Interviewer: The target is the 50S ribosomal protein L7ae from Synergistota, possibly just one domain of it: MSQSKNEELMNILGLSRRAGILLIGQDHVFAAGRHNEKLVVIVTSDCSASVLRSLKPKVERGEAVLLKLDDTDRTALGSHLGVGSAQVVALPQGGLAKKVLAIYDRSDADEQNKSI

The starting design is an 84-residue minibinder: SPFSPADAALIIDIYIDYNPGLSERERREAEELARVARDPENARLFSEVWRRHVPLFPASLAEFERRAREAVEEFRRRARRYLQ

Predicted complex (target, then binder):
């Protein structure tokens, strides 16, 4: 993941937390998913296999879209959000979630072409 | 720390997005409040009001919608505006 994409994603996550719409932690994310809320779930590079295994059925049922921060571990994400440690966060479907998806789906080829 | 004027305006836009039950009039009023929040004094007020109403970890989207509506309504009542 490019440094520019990571910075943009982290800025959106920080604003989402301050606005009160960011779901932080496994318990909050799974509670929201059980109530038929569609989620964009973001996990850290070191997200545990147990958490990933628990998310897999939700992704398979279309209840969640799973994104991974390749360059950010739980300590770095937690520090950014002011919560010590966080390996999983989520946004409900909506404008911020769409923005996160659009940034994440931006191709590396598109970014390289800007350099030419 | 308080929201910048730009962030305050964006948070009101988030509120509009996550409250599909707003009437057309309520939506237009909130769009105007997003513009009003770009004044630094109003951004400071919005930050105070939002913090009092909206928890950092709402239990559900429905709780967020309800608490955000309460915050925006208080901001509407208290914000300074210049009328012609």
């Amino acid at each position: 993941m490019s440094q520019s994409k990571n910075e943009e994603l982290m800025n959106i996550l920080g604003l989402s937390r301050r606005a009160g719409i960011l779901l932080i932690g496994q318990d909050h994310v799974f509670a929201a998913g059980r109530h038929n809320e569609k989620l964009v779930v973001i996990v850290t590079s070191d997200c545990s296999a147990s958490v990933l295994r628990s998310l897999k059925p939700k992704v398979e049922r279309g209840e969640a879209v799973l994104l991974k921060l390749d360059d950010t571990d739980r300590t770095a994400l937690g520090s950014h959000l002011g919560v010590g440690s966080a390996q999983v966060v989520a946004l409900p479907q909506g404008g911020l979630a769409k923005k996160v998806l659009a940034i994440y789906d931006r191709s590396d080829a598109d970014e390289q072409n800007k350099s030419i | 720390s308080p929201f910048s004027p730009a962030d305050a305006a964006l948070i009101i836009d988030i509120y509009i997005d996550y409250n599909p039950g707003l009437s057309e009039r309520e939506r237009r009023e909130a769009e105007e409040l997003a513009r009003v929040a770009r004044d630094p004094e109003n951004a400071r007020l919005f930050s105070e009001v939002w913090r009092r109403h909206v928890p950092l970890f709402p239990a559900s989207l429905a709780e967020f919608e309800r608490r955000a509506r309460e915050a925006v309504e208080e901001f509407r009542r208290r914000a300074r505006r210049y009328l012609q």

How does it sit on the target?

Designer: Every structure and binding effect described here comes from computation, not experiment. The binder's first helix lies across the target's Leu15, Ala19, Ile21 and Leu96. Along that helix, Asp7 forms a salt bridge with target Arg18, while Asp17 and Tyr18 hydrogen-bond to the target backbone at Gly95 and Pro92. Trp50, in the binder's third helix, bonds to the backbone of target Ala19. The following loop and fourth helix cover the target's Gly20, Ile21, Ile24 and Glu37.

Interviewer: F57Q in the binder: good idea or bad idea for binding?

Designer: Good idea; predicted affinity rises sharply. In this loop, phenylalanine rests against target Ile24, whereas glutamine lies against His28. A polar amide may suit the histidine's surroundings better than a benzene ring does. Binder Leu10 and Leu56 also pick up contacts with target Lys99 and Arg18, respectively. This variant becomes the current lead.

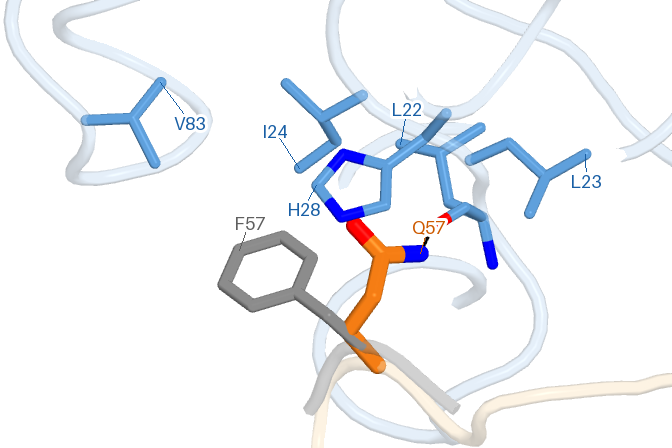
F57Q near target Ile24 and His28, with the old side chain in gray, the new one in orange and target residues in blue. Here and below, any dashes link polar atoms that lie close in one sampled model; a bond that most other predictions lack is treated as absent in the text.

Interviewer: If L10A and Y18Q were made together, would the binder lose grip?

Designer: No, its modelled grip would tighten. In the first helix, Ala10 gives up leucine's contact with target Lys99 and only grazes Leu15. Binder Gln18 still meets target Ile21 and Pro92, but leaves Gly94 and moves the backbone hydrogen bond from Pro92 to Gln93. Smaller side chains may let the helix settle better, though neither substitution can be credited alone. Both carry forward.

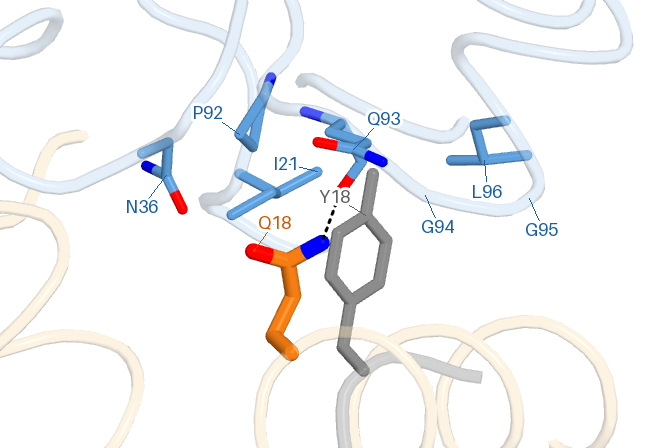
Y18Q beside target Ile21, Pro92, Gln93 and Gly94.

Interviewer: How's binding affected by F64M?

Designer: Positively, the prediction says. In the fourth helix, methionine covers the same target residues as phenylalanine, Gly20 and Ile21. Its flexibility may give a closer fit, but contacts elsewhere are both gained and lost, so they offer no clear explanation. Met64 joins the current lead.

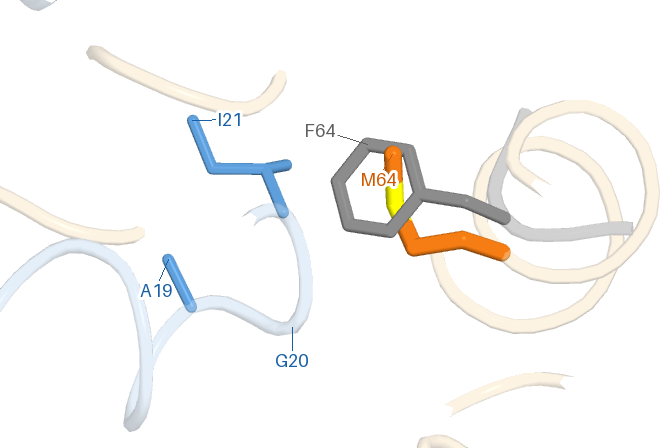
F64M beside target Ala19, Gly20 and Ile21.

Interviewer: Is Q18M a good idea or a bad one?

Designer: A bad one; computed binding drops steeply. The binder's glutamine touches target Ile21 and hydrogen-bonds to the backbone of Gln93, while methionine only brushes Pro92 and Gln93. The side chains are similar in length, which suggests that the amide is what matters. Gln18 stays.

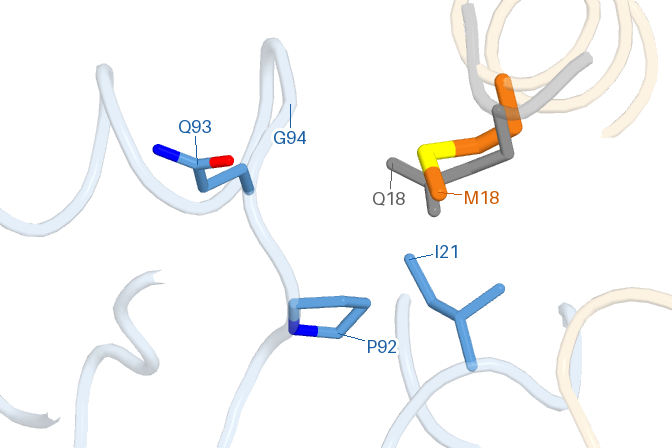
Q18M near target Ile21, Pro92 and Gln93.

Interviewer: Would the Q57M variant lose grip on the target?

Designer: Yes, its grip is expected to loosen. Methionine keeps the contact with target His28 and adds Ile24, so touching more residues is not enough. With phenylalanine also behind glutamine, this loop position seems to prefer a polar side chain. Gln57 is kept.

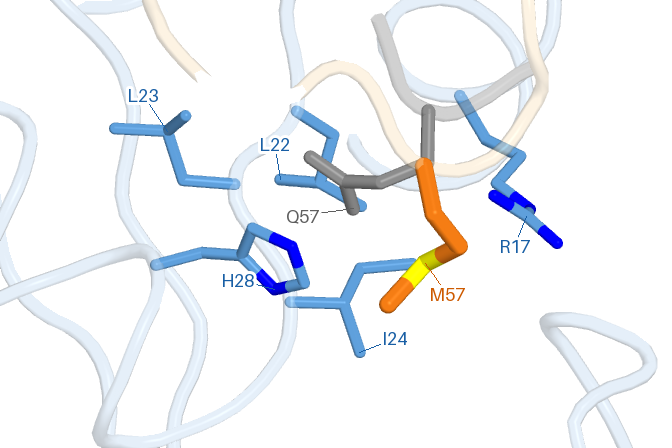
Q57M beside target Ile24 and His28.

Interviewer: What does I14W do to binding?

Designer: It weakens it, in the model. From the first helix, Ile14 nestles among the target's Leu15, Ala19, Ile21 and Leu96. Tryptophan keeps Ile21 and Leu96 and reaches Gly94, but loses Leu15 and Ala19. Its broad ring probably fits this hydrophobic patch less neatly. The current lead stands.

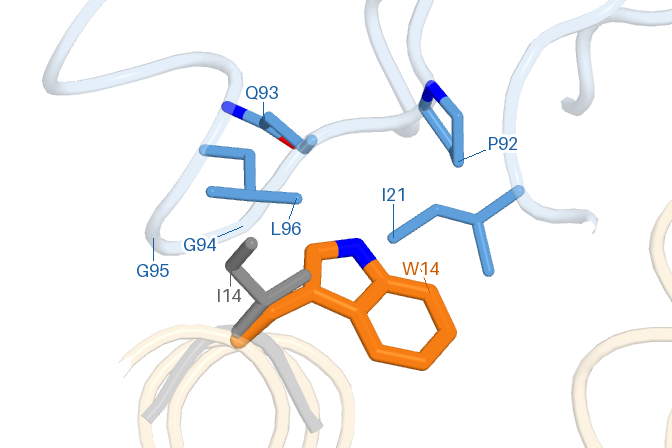
I14W near target Ile21, Gly94 and Leu96, with the old binder laid onto the new pose.

Interviewer: E65R: good idea or bad idea?

Designer: Good idea; predicted affinity rises. Glu65, in the binder's fourth helix, has no lasting contact with the target. Arginine forms a salt bridge with target Glu37, and binder Leu61 comes to rest against that residue too. Replacing a negative charge with a positive one near an acid likely explains the gain. Arg65 goes into the current lead.

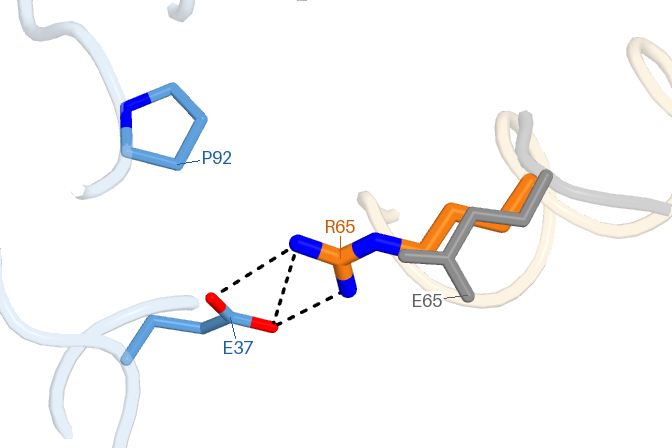
E65R with target Glu37 and Pro92.

Interviewer: If I14E were made, would the grip loosen?

Designer: No, the computed grip stays about the same. Glutamate loses target Leu15 and Ala19, but still lies against Ile21 and Leu96 and adds hydrogen bonds to the backbone of Gly95 and Leu96. A carboxylate can accept bonds from backbone NH groups, which may offset the lost packing. The current lead keeps isoleucine.

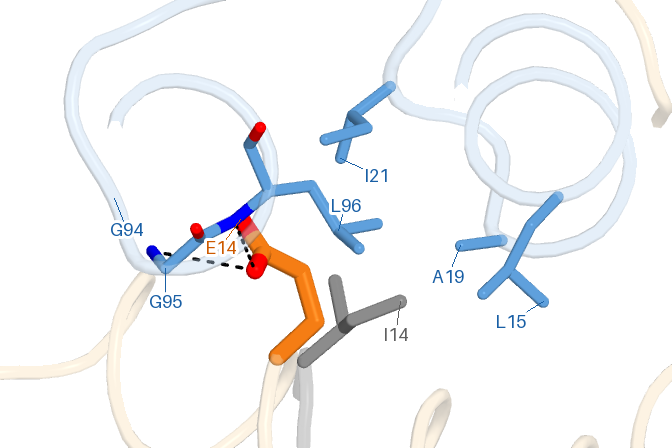
I14E among target Leu15, Ala19, Ile21, Gly95 and Leu96.

Interviewer: How's binding affected by W50D?

Designer: Very negatively, by prediction. The third-helix tryptophan leans on target Ala19 and, in the current lead, hydrogen-bonds to the backbone of target Arg18. Aspartate holds no stable contact, presumably because it is short and lacks both the ring and its NH donor. Binder Arg51 and Val54 take up similar contacts, but the loss remains large. Trp50 stays.

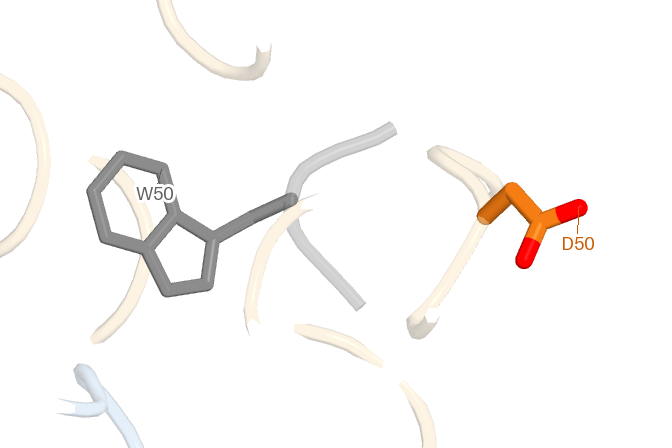
W50D, with the old binder laid onto the new pose and no target residue close enough to be drawn.

Interviewer: Q18M together with L56D: good idea or bad?

Designer: Bad; modelled binding drops. Binder Met18 touches target Ile21 and Pro92 but forfeits the hydrogen bond to Gln93. In the binder's loop, Asp56 keeps leucine's contact with target Arg17 and adds a salt bridge to it. The loss is milder than with Q18M alone, so the bridge may help, but that comparison involved an earlier lead. Neither substitution is kept.

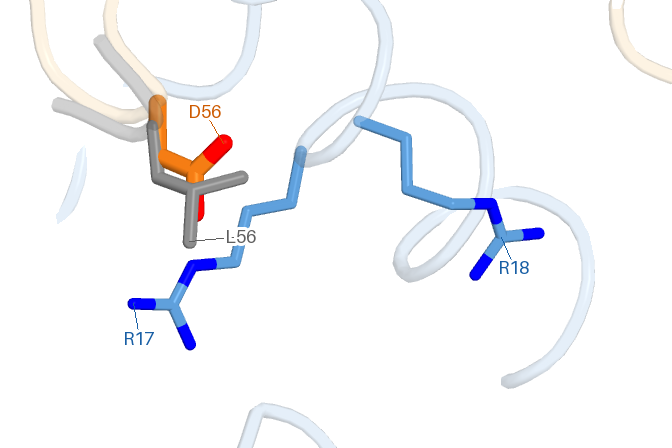
L56D beside target Arg17 and Arg18.

Interviewer: Would a variant with I14Y and R65Y lose grip?

Designer: Yes, its predicted grip would loosen greatly. In the current lead, Ile14 sits in the hydrophobic patch and Arg65 pairs with target Glu37. With both tyrosines, the binder has no reliable placement on the target, so there are no new contacts to interpret, and this pair alone cannot separate the two effects. Both are set aside.

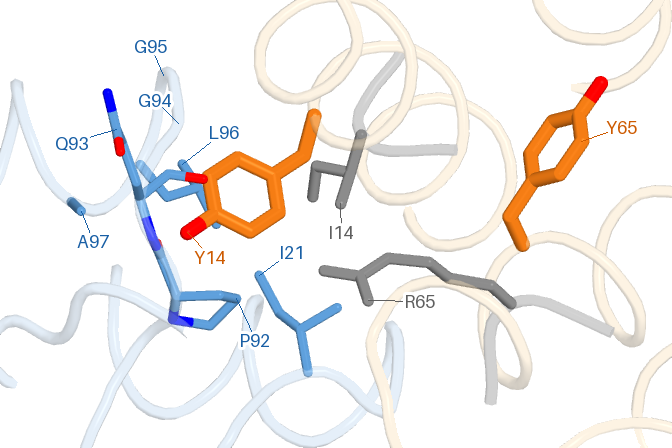
I14Y and R65Y, with the variant laid onto the earlier design's pose and target Ile21 and Pro92 through Ala97 drawn.

Interviewer: How does I11S affect binding?

Designer: Negatively, in the prediction. Ile11, in the binder's first helix, presses against target Arg18 and Ala19, while serine only skims Leu15 and Ala19. A small polar side chain probably leaves that surface poorly covered. Ile11 remains.

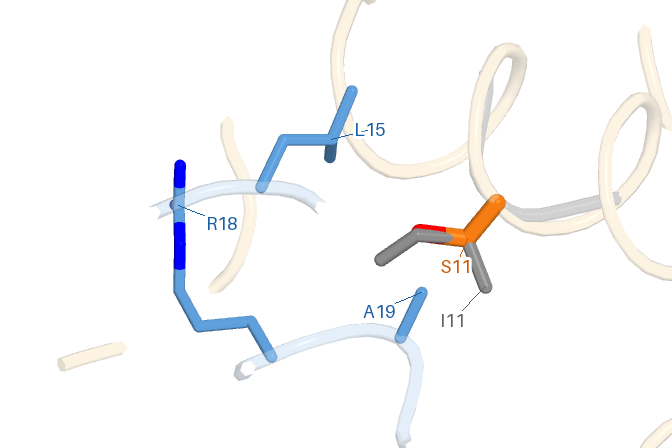
I11S near target Leu15, Arg18 and Ala19.

Interviewer: Is F3A with L61P a good idea or a bad one?

Designer: A bad one; expected affinity falls. Phe3, in the binder's opening loop, rests on target Arg18, and binder Leu61 meets target Leu23, Glu37 and Pro92. Neither replacement keeps a lasting contact. Proline might also disturb the fourth helix, but either substitution could be responsible. The current lead is unchanged.

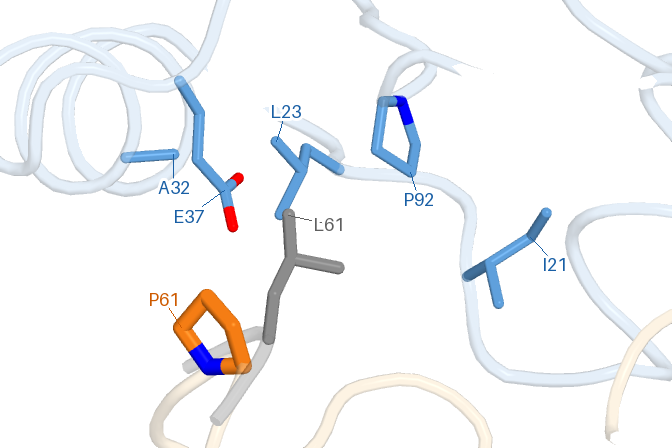
L61P near target Leu23, Glu37 and Pro92.

Interviewer: If the I14K variant were made, would it lose grip?

Designer: Yes, the model has it loosening a great deal. Isoleucine sits against target Leu15, Ala19, Ile21 and Leu96, whereas the lysine variant cannot be placed with confidence. Simply being charged is unlikely to be the problem, since glutamate is tolerated. Lysine's ammonium group cannot accept hydrogen bonds as glutamate does, so it may enter a hydrophobic site without compensation. Ile14 stays.

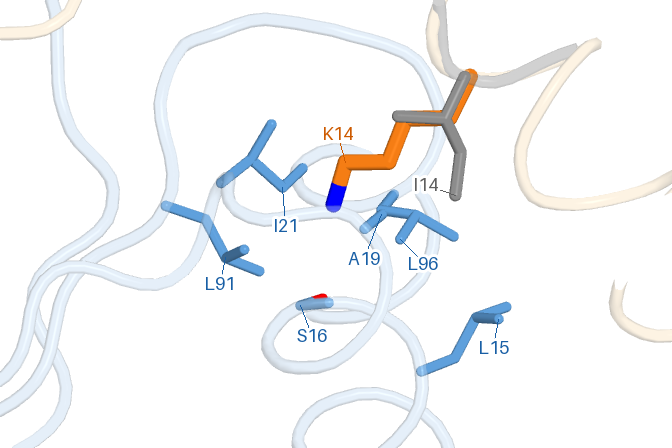
I14K among target Leu15, Ala19, Ile21 and Leu96, with the variant laid onto the earlier design's pose.

Interviewer: How's binding affected by I14Y on its own?

Designer: Negatively, and by a large predicted margin. Of the patch that isoleucine covers, tyrosine only grazes target Leu96. This substitution could therefore account for the loss seen when it is paired with R65Y, whose own effect remains unknown. The larger tryptophan costs less on an earlier lead, so shape and retained packing seem to matter more than size alone. The current lead holds.

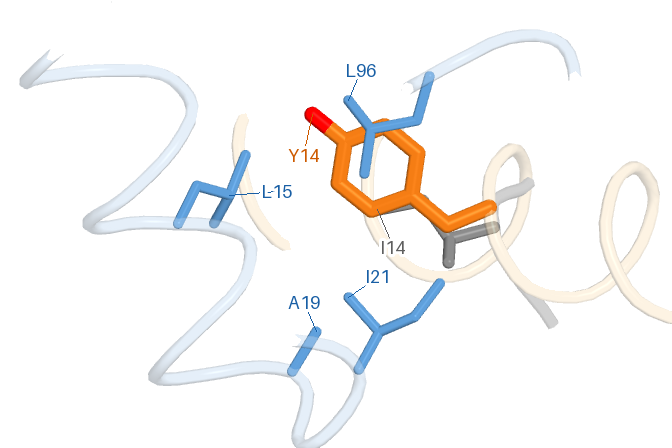
I14Y with target Leu15, Ala19, Ile21 and Leu96.

Interviewer: D17A: good idea or bad idea for binding?

Designer: Bad idea; computed binding drops. Asp17, in the binder's first helix, lies against target Gly94 and hydrogen-bonds to the backbone of Gly95. Alanine keeps neither contact. Glycines leave their backbone accessible, which plausibly makes a short carboxylate a good partner here. Asp17 is retained.

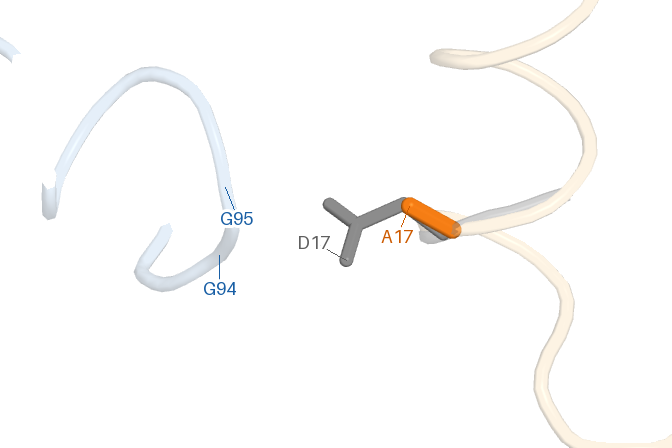
D17A beside target Gly94 and Gly95.

Interviewer: Which design comes out best overall?

Designer: The one combining L10A, Y18Q, F57Q, F64M and E65R. It is predicted to bind far better than the starting design, and its interface is modelled with confidence. Its sequence is: SPFSPADAAAIIDIYIDQNPGLSERERREAEELARVARDPENARLFSEVWRRHVPLQPASLAEMRRRAREAVEEFRRRARRYLQ

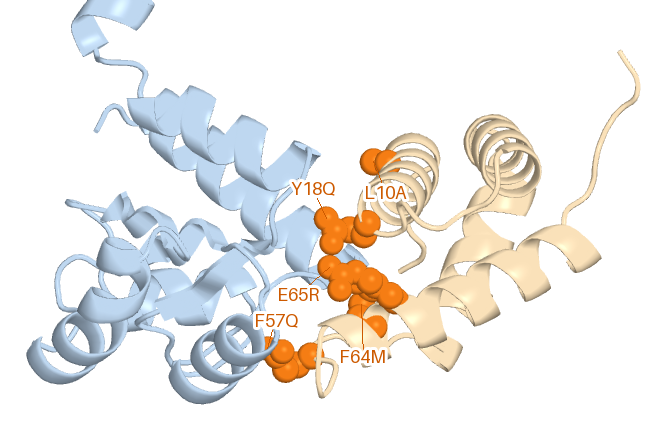
The whole final complex, with the target in pale blue, the binder in pale orange and the side chains that differ from the start as orange spheres.

Interviewer: So what does this target want from a binder?

Designer: The predictions favor a hydrophobic center bordered by polar contacts. Binder Ile11 and Ile14 supply branched aliphatic side chains for the surface around target Leu15, Ala19, Ile21 and Leu96. Binder Trp50 adds a ring and a hydrogen-bond donor for the target backbone, and flexible Met64 is preferred to phenylalanine over target Gly20 and Ile21.

Around that center, they favor hydrogen-bonding side chains: binder Asp17 for the backbone of target Gly95, binder Gln18 for that of Gln93, and binder Gln57, which in the final model bonds to the backbone of target Ile24 while touching His28. Charges should be complementary, with binder Arg65 facing target Glu37 and binder Asp7 facing target Arg18, though Asp7 is never varied. The binder's Phe3 and Leu61 look worth keeping, but are only assessed together.

The predictions argue against aromatic rings or lysine at binder position 14, where glutamate merely breaks even. They also disfavor methionine in place of the glutamines at 18 and 57, and shorter side chains that surrender the contacts at 11, 17 or 50.